User: The target is a DUF1330 domain-containing protein from Roseobacteraceae.
Target sequence: MTAFVIFQEDIHDPIAFETYKNMSPASIKKYGGQFVVRGGQIDVLEGDFAHERVVVIAFPDRSAAHGWYNSVDYAEAKDLRKSISSGAAIVVATLS
Starting antibody Fv, VH and VL: VH: QVQLQQPGADLVRPGVSVKLSCKASGYTLTNVWMNWVKQRPGQGLEWIGMIKLRKGRSRLSQKFKDKATLTVDKSSSTAYMQLSSPTSEDSAVYYCARYHIDKHRFDYWGQGTLVTVSA VL: DIVLTQSPASLTVSLGQRATISCRASKSVILGGLNFLEWYQQKPGQPPKLLIYRASNLASGIPARFSGSGSRTDFTLTINPVEADDVATYYCQQIGEYPFTFGGGTKLEIK

Computed backbone of the complex, before any changes:
């Protein structure tokens, strides 16, 4: 069952975040992940949406998504991202 | 088309604070950092600081910590730089320049505002 | 602060020849495996115009006769062939460490 990891982010240091963006794809690919949205335009249709950047990554299943997020392969990039940005990260399963 | 609009000139008396504006027009993406750069006549370029256009988080060069204040009005997509207690050394052209994280570069510059601090 | 030293301070070349401009940093500008070194062209009365970002990437709309090379502390901007429109001052900038700093500039003239 395809699962999506969704990041909602506010970046505090744009130059350091460039290095994160260069680091993260390798581990994502290793776990079968694929970027679907990577910082695209956000149009708020209703309500308040406080975050400025959205990333959506498709994984083969929830196990792959959790495996990636908690992996040694992602750990250094994850620590950097968390030190220079704030926001939320969730895993969402598809209907089927 | 993104454009950064700055006033062409501002004549300033010594000691009277001045507030420079940089209005982003056209399509402006999120996660944009407006940078300010000083250039004295016949001299090189000097980075003053940056501010996140939609959130107001800023970073200043230590040299300008007590000289410049960066603010934004997110409803009008306008960044501001206030120069406190101007002296003749503050006479320069001041540029704003956009950095967008997903464009990987400083791709748009304003035309610059010439600030002249009269004697 | 990272000091960027450009050489030469001025350069005169013939149309169609190769121009080479050097930028040397007092400290490595690598952050996370990326070289944070930019090149700009500036003509009188105009803002700087980005030519090259992260040492070697050609900016949008810039002709391929501009190229950047180098790593860590030693960087080169090459213009080949030089055209009349290239008369300008060229600056390097590092953005790998705050505060961002610029080189002193290199003035290019055509003989």
């Amino acid at each position: 069952m395809t699962a999506f990891v969704i990041f909602q982010e506010d970046i505090h240091d744009p130059i350091a975040f460039e290095t994160y963006k260069n680091m993260s794809p390798a581990s994502i690919k290793k776990y079968g992940g694929q970027f679907v949205v990577r910082g695209g335009q956000i149009d708020v249709l209703e309500g308040d949406f406080a975050h400025e950047r959205v990333v959506v990554i498709a994984f083969p299943d929830r196990s792959a998504a959790h495996g990636w997020y908690n992996s040694v392969d992602y750990a250094e990039a994850k620590d950097l991202r968390k030190s220079i940005s704030s926001g939320a990260a969730i895993v969402v399963a598809t209907l089927s | 088309q993104v454009q950064l609009q700055q006033p062409g000139a501002d004549l300033v008396r010594p000691g009277v604070s001045v507030k420079l504006s940089c209005k982003a027009s056209g399509y402006t993406l999120t996660n944009v950092w407006m940078n300010w750069v000083k250039q004295r006549p016949g001299q090189g370029l000097e980075w003053i600081g940056m501010i996140k256009l939609r959130k107001g988080r800023s970073r200043l060069s230590q040299k300008f910590k007590d000289k410049a204040t960066l603010t934004v009005d997110k409803s009008s997509s306008t960044a501001y730089m206030q120069l406190s207690s101007p002296t003749s050394e503050d006479s320069a052209v001041y540029y704003c320049a956009r950095y967008h994280i997903d464009k990987h570069r400083f791709d748009y510059w304003g035309q610059g505002t010439l600030v002249t601090v009269s004697a | 602060d990272i000091v960027l030293t450009q050489s030469p301070a001025s350069l005169t070349v013939s149309l169609g020849q190769r121009a080479t401009i050097s930028c040397r940093a007092s400290k490595s500008v690598i952050l996370g495996g990326l070289n944070f070194l930019e090149w700009y062209q500036q003509k009188p009365g105009q803002p700087p115009k980005l030519l090259i970002y992260r040492a070697s990437n050609l900016a949008s709309g810039i002709p391929a006769r501009f190229s950047g090379s180098g790593s860590r502390t030693d960087f080169t901007l090459t213009i080949n062939p030089v055209e009349a429109d290239d008369v300008a001052t060229y600056y390097c900038q590092q953005i790998g460490e705050y505060p961002f700093t610029f080189g002193g500039g290199t003035k290019l003239e055509i003989k």
Every structure and binding change discussed here is computed by a structure prediction model; none is measured. H: and L: mark the binder's heavy and light chains, each numbered straight through. The first candidate carries H:N31K. In the parent, H:N31, in CDR-H1, hydrogen-bonds to the backbone of target E52 and sits against target E52 and R53. Would H:N31K hurt how this binder sticks to the target?

Advisor: Yes, it's predicted to hurt, and by a large margin, so the parent stays. The model can't place K31 reliably, so there are no new contacts to read. One inference is that a second positive charge beside target R53 is unwelcome.

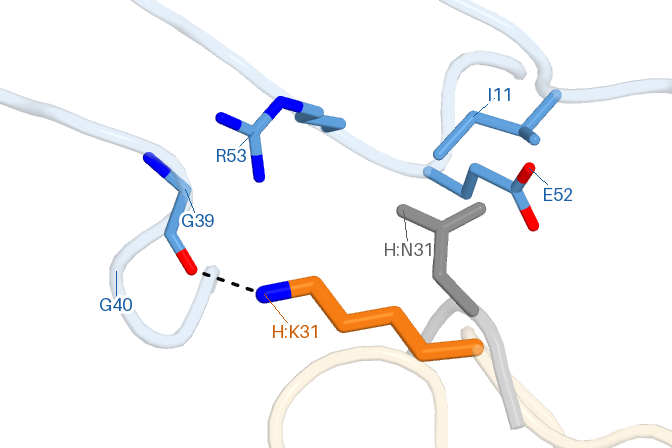
H:N31K near target I11, G39, G40, E52 and R53, with the old side chain in gray, the new one in orange and the target in blue. Dashes in these pictures mark polar contacts in a single prediction; the discussion ignores those that don't recur across predictions.

User: The next candidate combines H:K52R, L:L31I, L:L34Y and L:Y98S. H:K52, in CDR-H2, bonds to the backbone of target I11 and forms a salt bridge with target E52. In CDR-L1, L:L31 touches target I15 and T19, and L:L34 touches target T19 and N22. L:Y98, in CDR-L3, hydrogen-bonds to target D13. Would this be a stronger or a weaker candidate for binding the target?

Advisor: Weaker, it seems: the predicted drop is large, and the parent stays. None of the four new side chains gets a dependable position. Serine is much smaller than tyrosine and may not reach target D13, but the blame can't be divided among four substitutions.

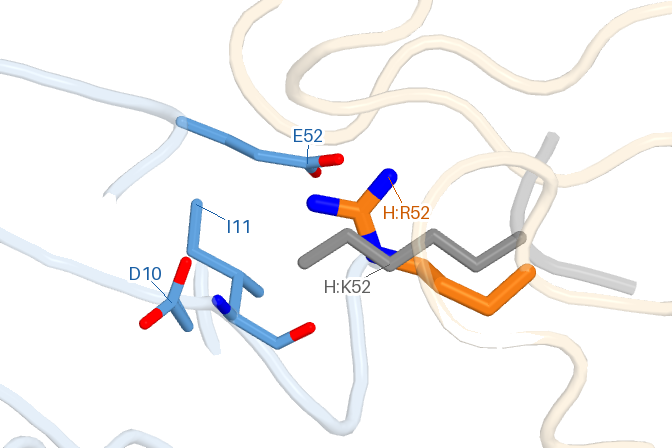
H:K52R laid onto the earlier design's pose, near target D10, I11 and E52.

User: Now H:T30R alone. H:T30, in CDR-H1, hydrogen-bonds to the backbone of target E52 and rests against that residue. How would binding to the target shift if the binder took on H:T30R?

Advisor: It would probably strengthen; the prediction is plainly better, and this candidate becomes the parent. R30 now contacts target I42 and E52, and its side chain hydrogen-bonds to the backbone of target F49 and H51. The likely reason is reach: a long, polar, charged side chain can engage more of this surface than threonine can. Nearby, H:R54 takes over the salt bridge to target E52 from H:K52.

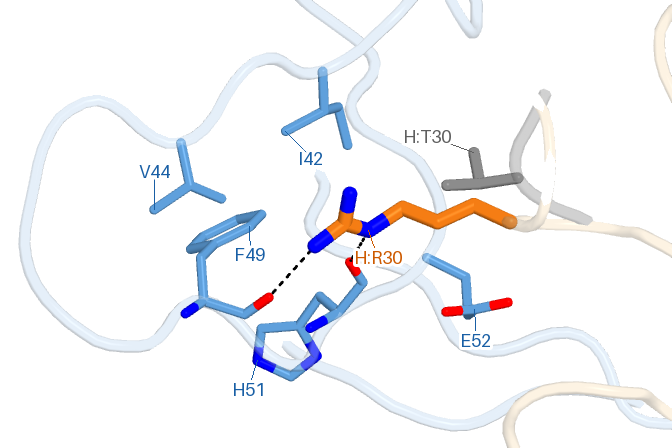
H:T30R near target I42, V44, F49, H51 and E52.

User: Take H:K52R, H:D102Y and L:Y98L together. H:K52 still bonds to the backbone of target I11 and touches target E52. H:D102, in CDR-H3, forms salt bridges with target K21 and R53. L:Y98 hydrogen-bonds to target D13 and touches target I15. Would this trio hurt how the binder sticks?

Advisor: Yes, it's predicted to hurt badly, and the parent is kept. Again the model settles on no trustworthy placement for the new side chains. H:D102Y removes a negative charge that faced two positive target residues, a plausible part of the loss, though the trio doesn't isolate it.

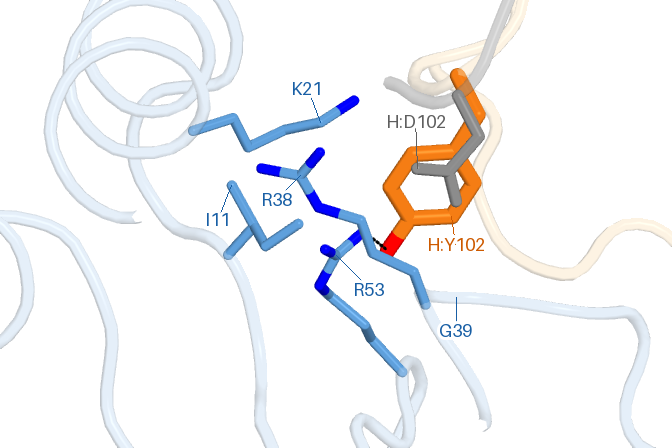
H:D102Y near target I11, K21, R38, G39 and R53.

User: Next is H:T28S. H:T28, in CDR-H1, has no steady contact with the target. Would the H:T28S variant be a stronger or a weaker candidate?

Advisor: Stronger, it seems: it is predicted to be better, and it becomes the parent. The contacts don't explain why. S28 has no steady target contact either, and the one change listed nearby is a loss, as H:N31 gives up its contact with target R53.

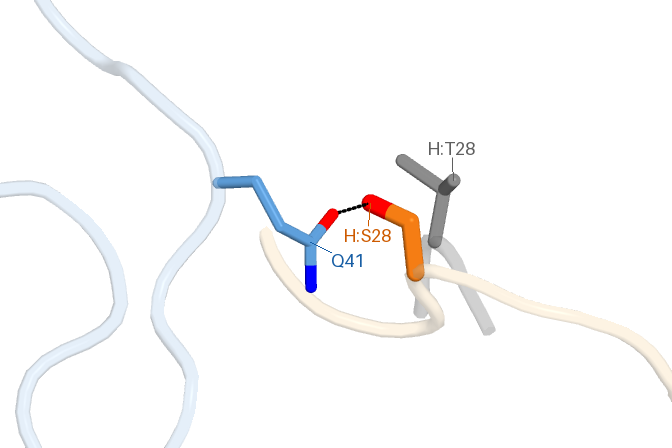
H:T28S near target Q41.

User: Now H:K52N, H:I101V and L:G32Q. H:K52 is still on the backbone of target I11 and against target E52. H:I101, in CDR-H3, touches target I11, P14 and F17. L:G32, in CDR-L1, makes a hydrogen bond through its own backbone to target N22. How would binding shift?

Advisor: It would probably not shift, so the parent stays. N52 has only marginal contact with target E52. V101 keeps target I11 and P14, loses F17, and gains a backbone hydrogen bond to target K21. Q32 adds contacts with target T19 and M23 while keeping the bond to N22. Perhaps these gains and losses offset one another.

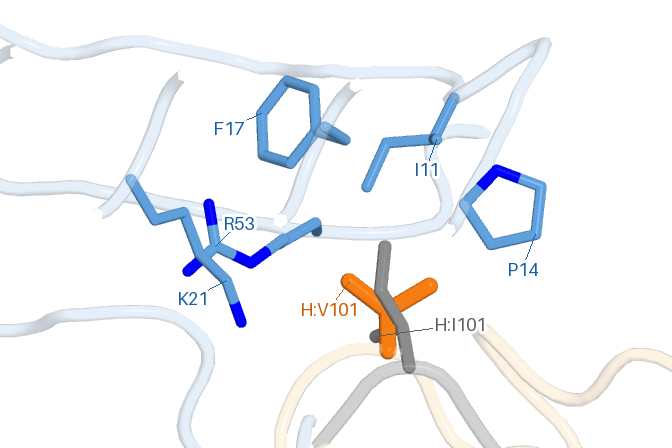
H:I101V near target I11, P14, F17, K21 and R53.

User: What about L:G32Q by itself, with that same backbone bond to target N22 as the starting point? Would it hurt how the binder sticks to the target?

Advisor: Yes, it's predicted to hurt, and the parent stays. Q32 gains the same contacts with target T19 and M23 and keeps the bond to N22, so its own contacts don't explain the decline. L:L31 does lose target I15 and E18, but it lost them in the previous, neutral candidate too. The cause remains unclear.

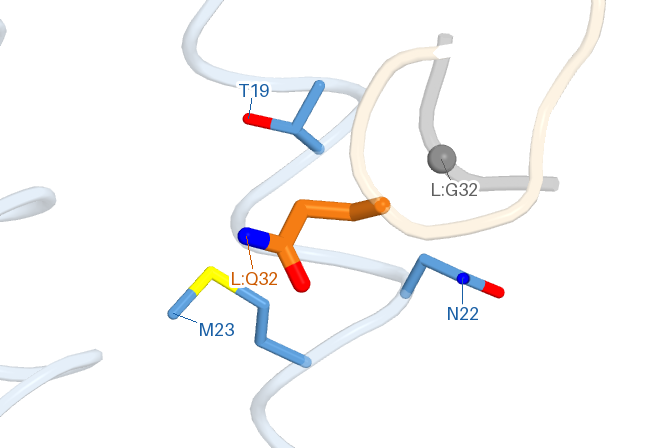
L:G32Q near target T19, N22 and M23.

User: Then H:N31G. H:N31 now hydrogen-bonds to target E52 through its backbone, and to the backbone of E52 through its side chain. Would this be a stronger or a weaker candidate?

Advisor: Weaker, it seems, with a large predicted loss; the parent stays. G31 keeps only slight contact with target E52. Glycine has no side chain to replace asparagine's hydrogen bond, which is a likely reason. H:R54 also loses its contact and salt bridge with target E52, although H:K52 regains one.

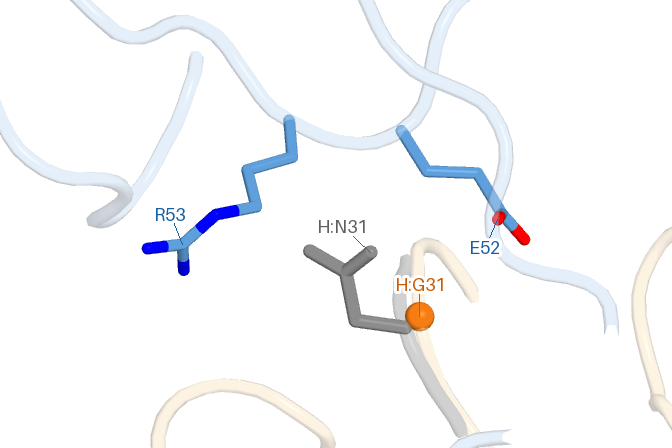
H:N31G near target E52 and R53.

User: Now L:G32Q returns with L:F36Y and L:I95L. L:G32 has its backbone bond to target N22, L:F36, in CDR-L1, touches target E18, and L:I95, in CDR-L3, has only marginal contact with target I15. How would binding shift with all three?

Advisor: It would probably strengthen, and this candidate becomes the parent. Q32 touches target T19, N22 and M23. Y36 stays against target E18 and hydrogen-bonds to both E18 and N22, while L95 remains marginal. Tyrosine's added hydroxyl plausibly helps on this polar patch. The trio doesn't prove that, but L:G32Q alone was predicted to be worse.

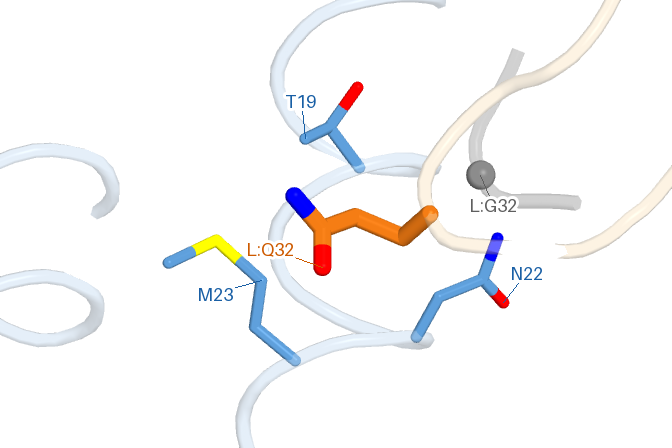
L:G32Q near target T19, N22 and M23.

User: Next, L:Y98T. L:Y98 hydrogen-bonds to target D13 and to the backbone of target I15, and lies against I15. Would L:Y98T hurt how this binder sticks?

Advisor: Yes, it's predicted to hurt, and the parent stays. T98 makes only faint contact with target I15, and both hydrogen bonds are gone. Threonine is probably too small to do the work of the larger aromatic residue.

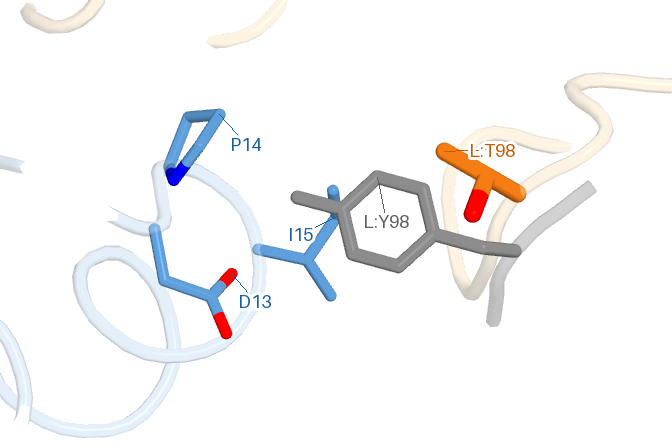
L:Y98T near target D13, P14 and I15.

User: Consider H:N31Q, L:L31Q and L:L95W. H:N31 holds target E52 as before. L:L31 touches target I15 and E18 and makes a backbone bond to target N22. L:L95 is marginal at target I15. Stronger or weaker?

Advisor: Weaker, it seems, and by a large predicted margin, so the parent stays. H:Q31 bonds to target R53 and the backbone of target G39, but no longer to E52. L:Q31 makes only light contact with target T19 and N22, while W95 gains I15 and E18. Losing the bonds to E52 is a plausible cause, though three substitutions changed together.

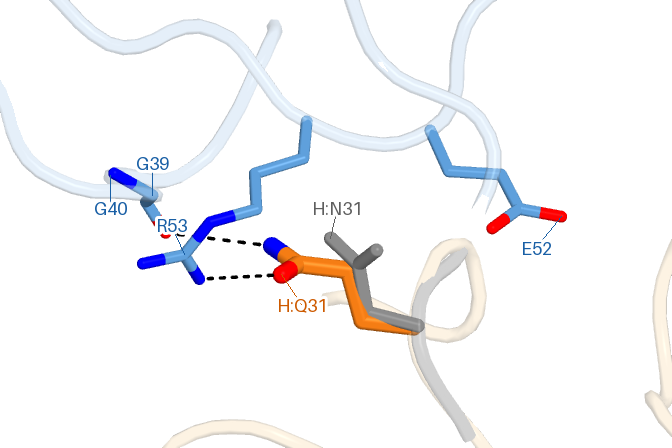
H:N31Q near target G39, G40, E52 and R53.

User: Now H:L29F, H:Y99F and L:G96R. H:L29, in CDR-H1, has slight contact with target E52, H:Y99, in CDR-H3, lies against target P14, and L:G96, in CDR-L3, just reaches target I15. How would binding shift?

Advisor: It would probably not shift, and the parent stays. F99 still covers target P14, and the other two new residues remain marginal. Keeping an aromatic ring at H:99 may be enough there. H:N31 trades its side-chain bond to the backbone of target E52 for contact with R53, without a predicted net loss.

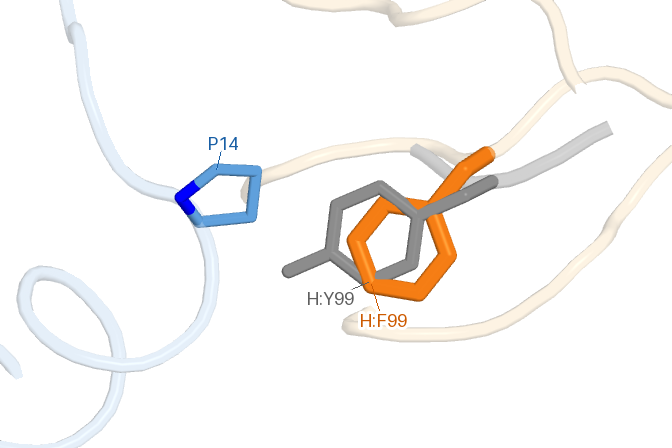
H:Y99F near target P14.

User: H:D102E comes next. H:D102 forms a salt bridge with target R53. Would H:D102E hurt how the binder sticks?

Advisor: No, likely no real effect, so the parent stays. E102 keeps the salt bridge, touches target G39 and R53, and makes a backbone hydrogen bond to target K21. The preserved negative charge probably accounts for the tolerance.

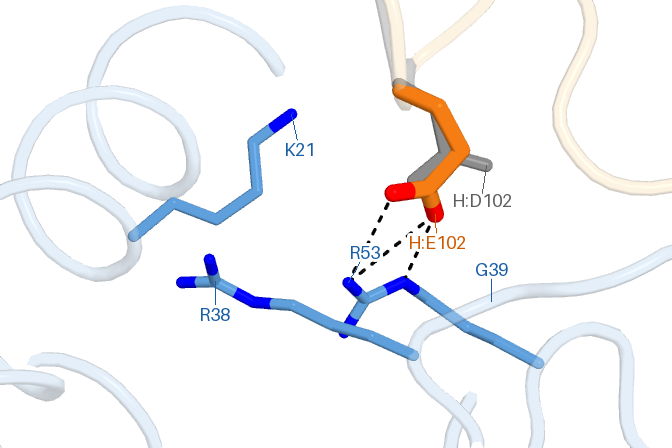
H:D102E near target K21, R38, G39 and R53.

User: Then H:M34I, H:K52N, H:I101V and H:H104G together. H:M34, in CDR-H1, has no steady target contact. H:K52 bonds to the backbone of target I11 and forms a salt bridge with E52. H:I101 touches target I11, P14 and F17 and has a backbone bond to K21. H:H104, in CDR-H3, touches target I15 and E18. Stronger or weaker?

Advisor: Stronger, it seems: the prediction is better, and this candidate becomes the parent. I34 still has no steady contact, N52 and G104 make only slight ones, and V101 keeps target F17 and the bond to K21. H:W33 moves from target I11 to H12, and H:S28 now touches target Q41. The contacts don't clearly explain the gain, and no one substitution can claim it.

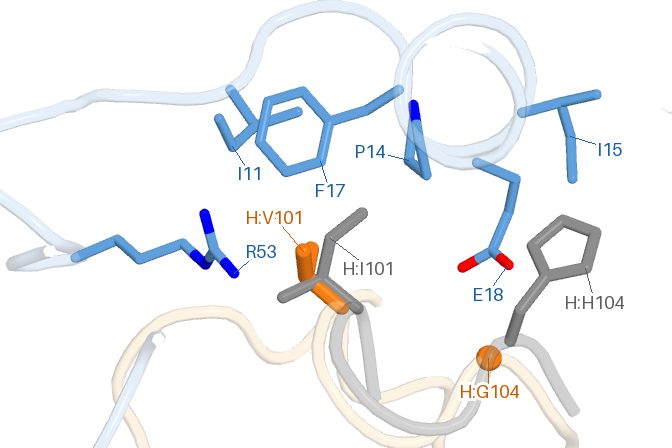
H:I101V and H:H104G near target I11, P14, I15, F17, E18 and R53.

User: What of H:Y99N? H:Y99 touches target P14 and I15 and hydrogen-bonds to target E18. How would binding shift?

Advisor: It would likely weaken, by a large predicted margin, and the parent stays. N99 has no steady target contact. Asparagine lacks the aromatic bulk that probably covers target P14 and I15.

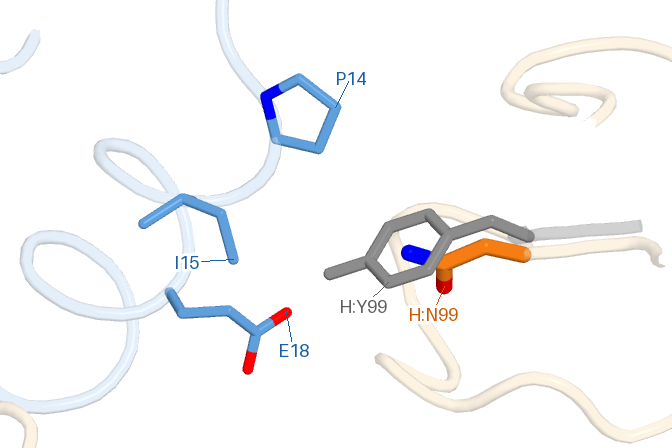
H:Y99N near target P14, I15 and E18.

User: And H:R30I, H:W33L, L:Q32F and L:R54H? H:R30 touches target I42 and E52, with a salt bridge to E52 and bonds to the backbone of F49 and H51. H:W33 touches target H12 and P14, L:Q32 touches target N22 and M23, and L:R54, in CDR-L2, has no steady contact. Would this set hurt?

Advisor: Yes, it's predicted to hurt badly, and the parent stays. I30 keeps target I42 and E52 but loses the salt bridge and both backbone bonds. L33 keeps only target P14, F32 holds the same contacts as Q32, and L:H54 still has none. Isoleucine's lack of charge and polarity is a likely contributor, but the set isn't separated.

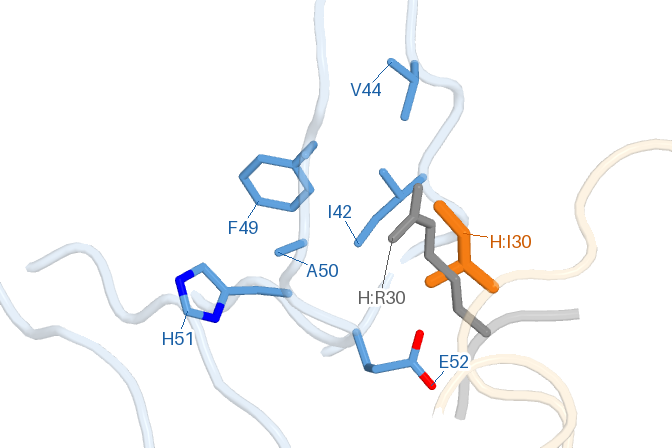
H:R30I near target I42, V44, F49, A50, H51 and E52.

User: Which design finishes best?

Advisor: The candidate with H:M34I, H:K52N, H:I101V and H:H104G, which also carries H:T28S, H:T30R, L:G32Q, L:F36Y and L:I95L. It is predicted to bind far better than the start.
Final design, VH and VL: VH: QVQLQQPGADLVRPGVSVKLSCKASGYSLRNVWINWVKQRPGQGLEWIGMINLRKGRSRLSQKFKDKATLTVDKSSSTAYMQLSSPTSEDSAVYYCARYHVDKGRFDYWGQGTLVTVSA VL: DIVLTQSPASLTVSLGQRATISCRASKSVILQGLNYLEWYQQKPGQPPKLLIYRASNLASGIPARFSGSGSRTDFTLTINPVEADDVATYYCQQLGEYPFTFGGGTKLEIK

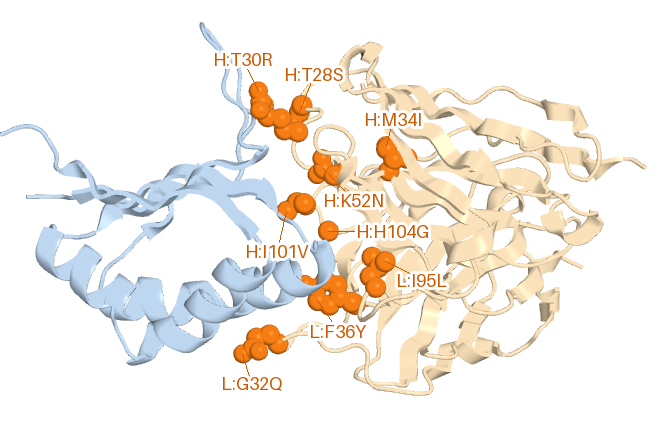
The whole final complex, with the target in pale blue, the binder in pale orange and the side chains that differ from the start as orange spheres.

User: So what does this target want from a binder?

Advisor: The predictions favor arginine at H:30, where it meets target E52 and the loop around F49 and H51. They favor keeping asparagine at H:31: lysine and glycine each cost a lot alone, and glutamine sat in a failing trio. H:99 wants an aromatic ring over target P14; phenylalanine was tolerated in company, asparagine alone was not. H:102 wants an acid facing target R53, since glutamate matches aspartate, while tyrosine appeared only in a failing set.

On the light chain, keep tyrosine at L:98 for target D13 and I15. Threonine alone is worse, and serine and leucine appeared only in failing sets. Tyrosine at L:36 looks useful beside target E18 and N22, though it was tested only in company. Glutamine at L:32 is predicted to hurt alone, yet it belongs to an improved trio.

H:52 is less clear: arginine appeared in two poor combinations, asparagine in a neutral one and a better one. Serine at H:28 is favored without a visible reason. Above all, avoid stripping charge from H:30 or H:102, shrinking the aromatic residues at H:99 or L:98, or assuming that more contacts mean tighter predicted binding.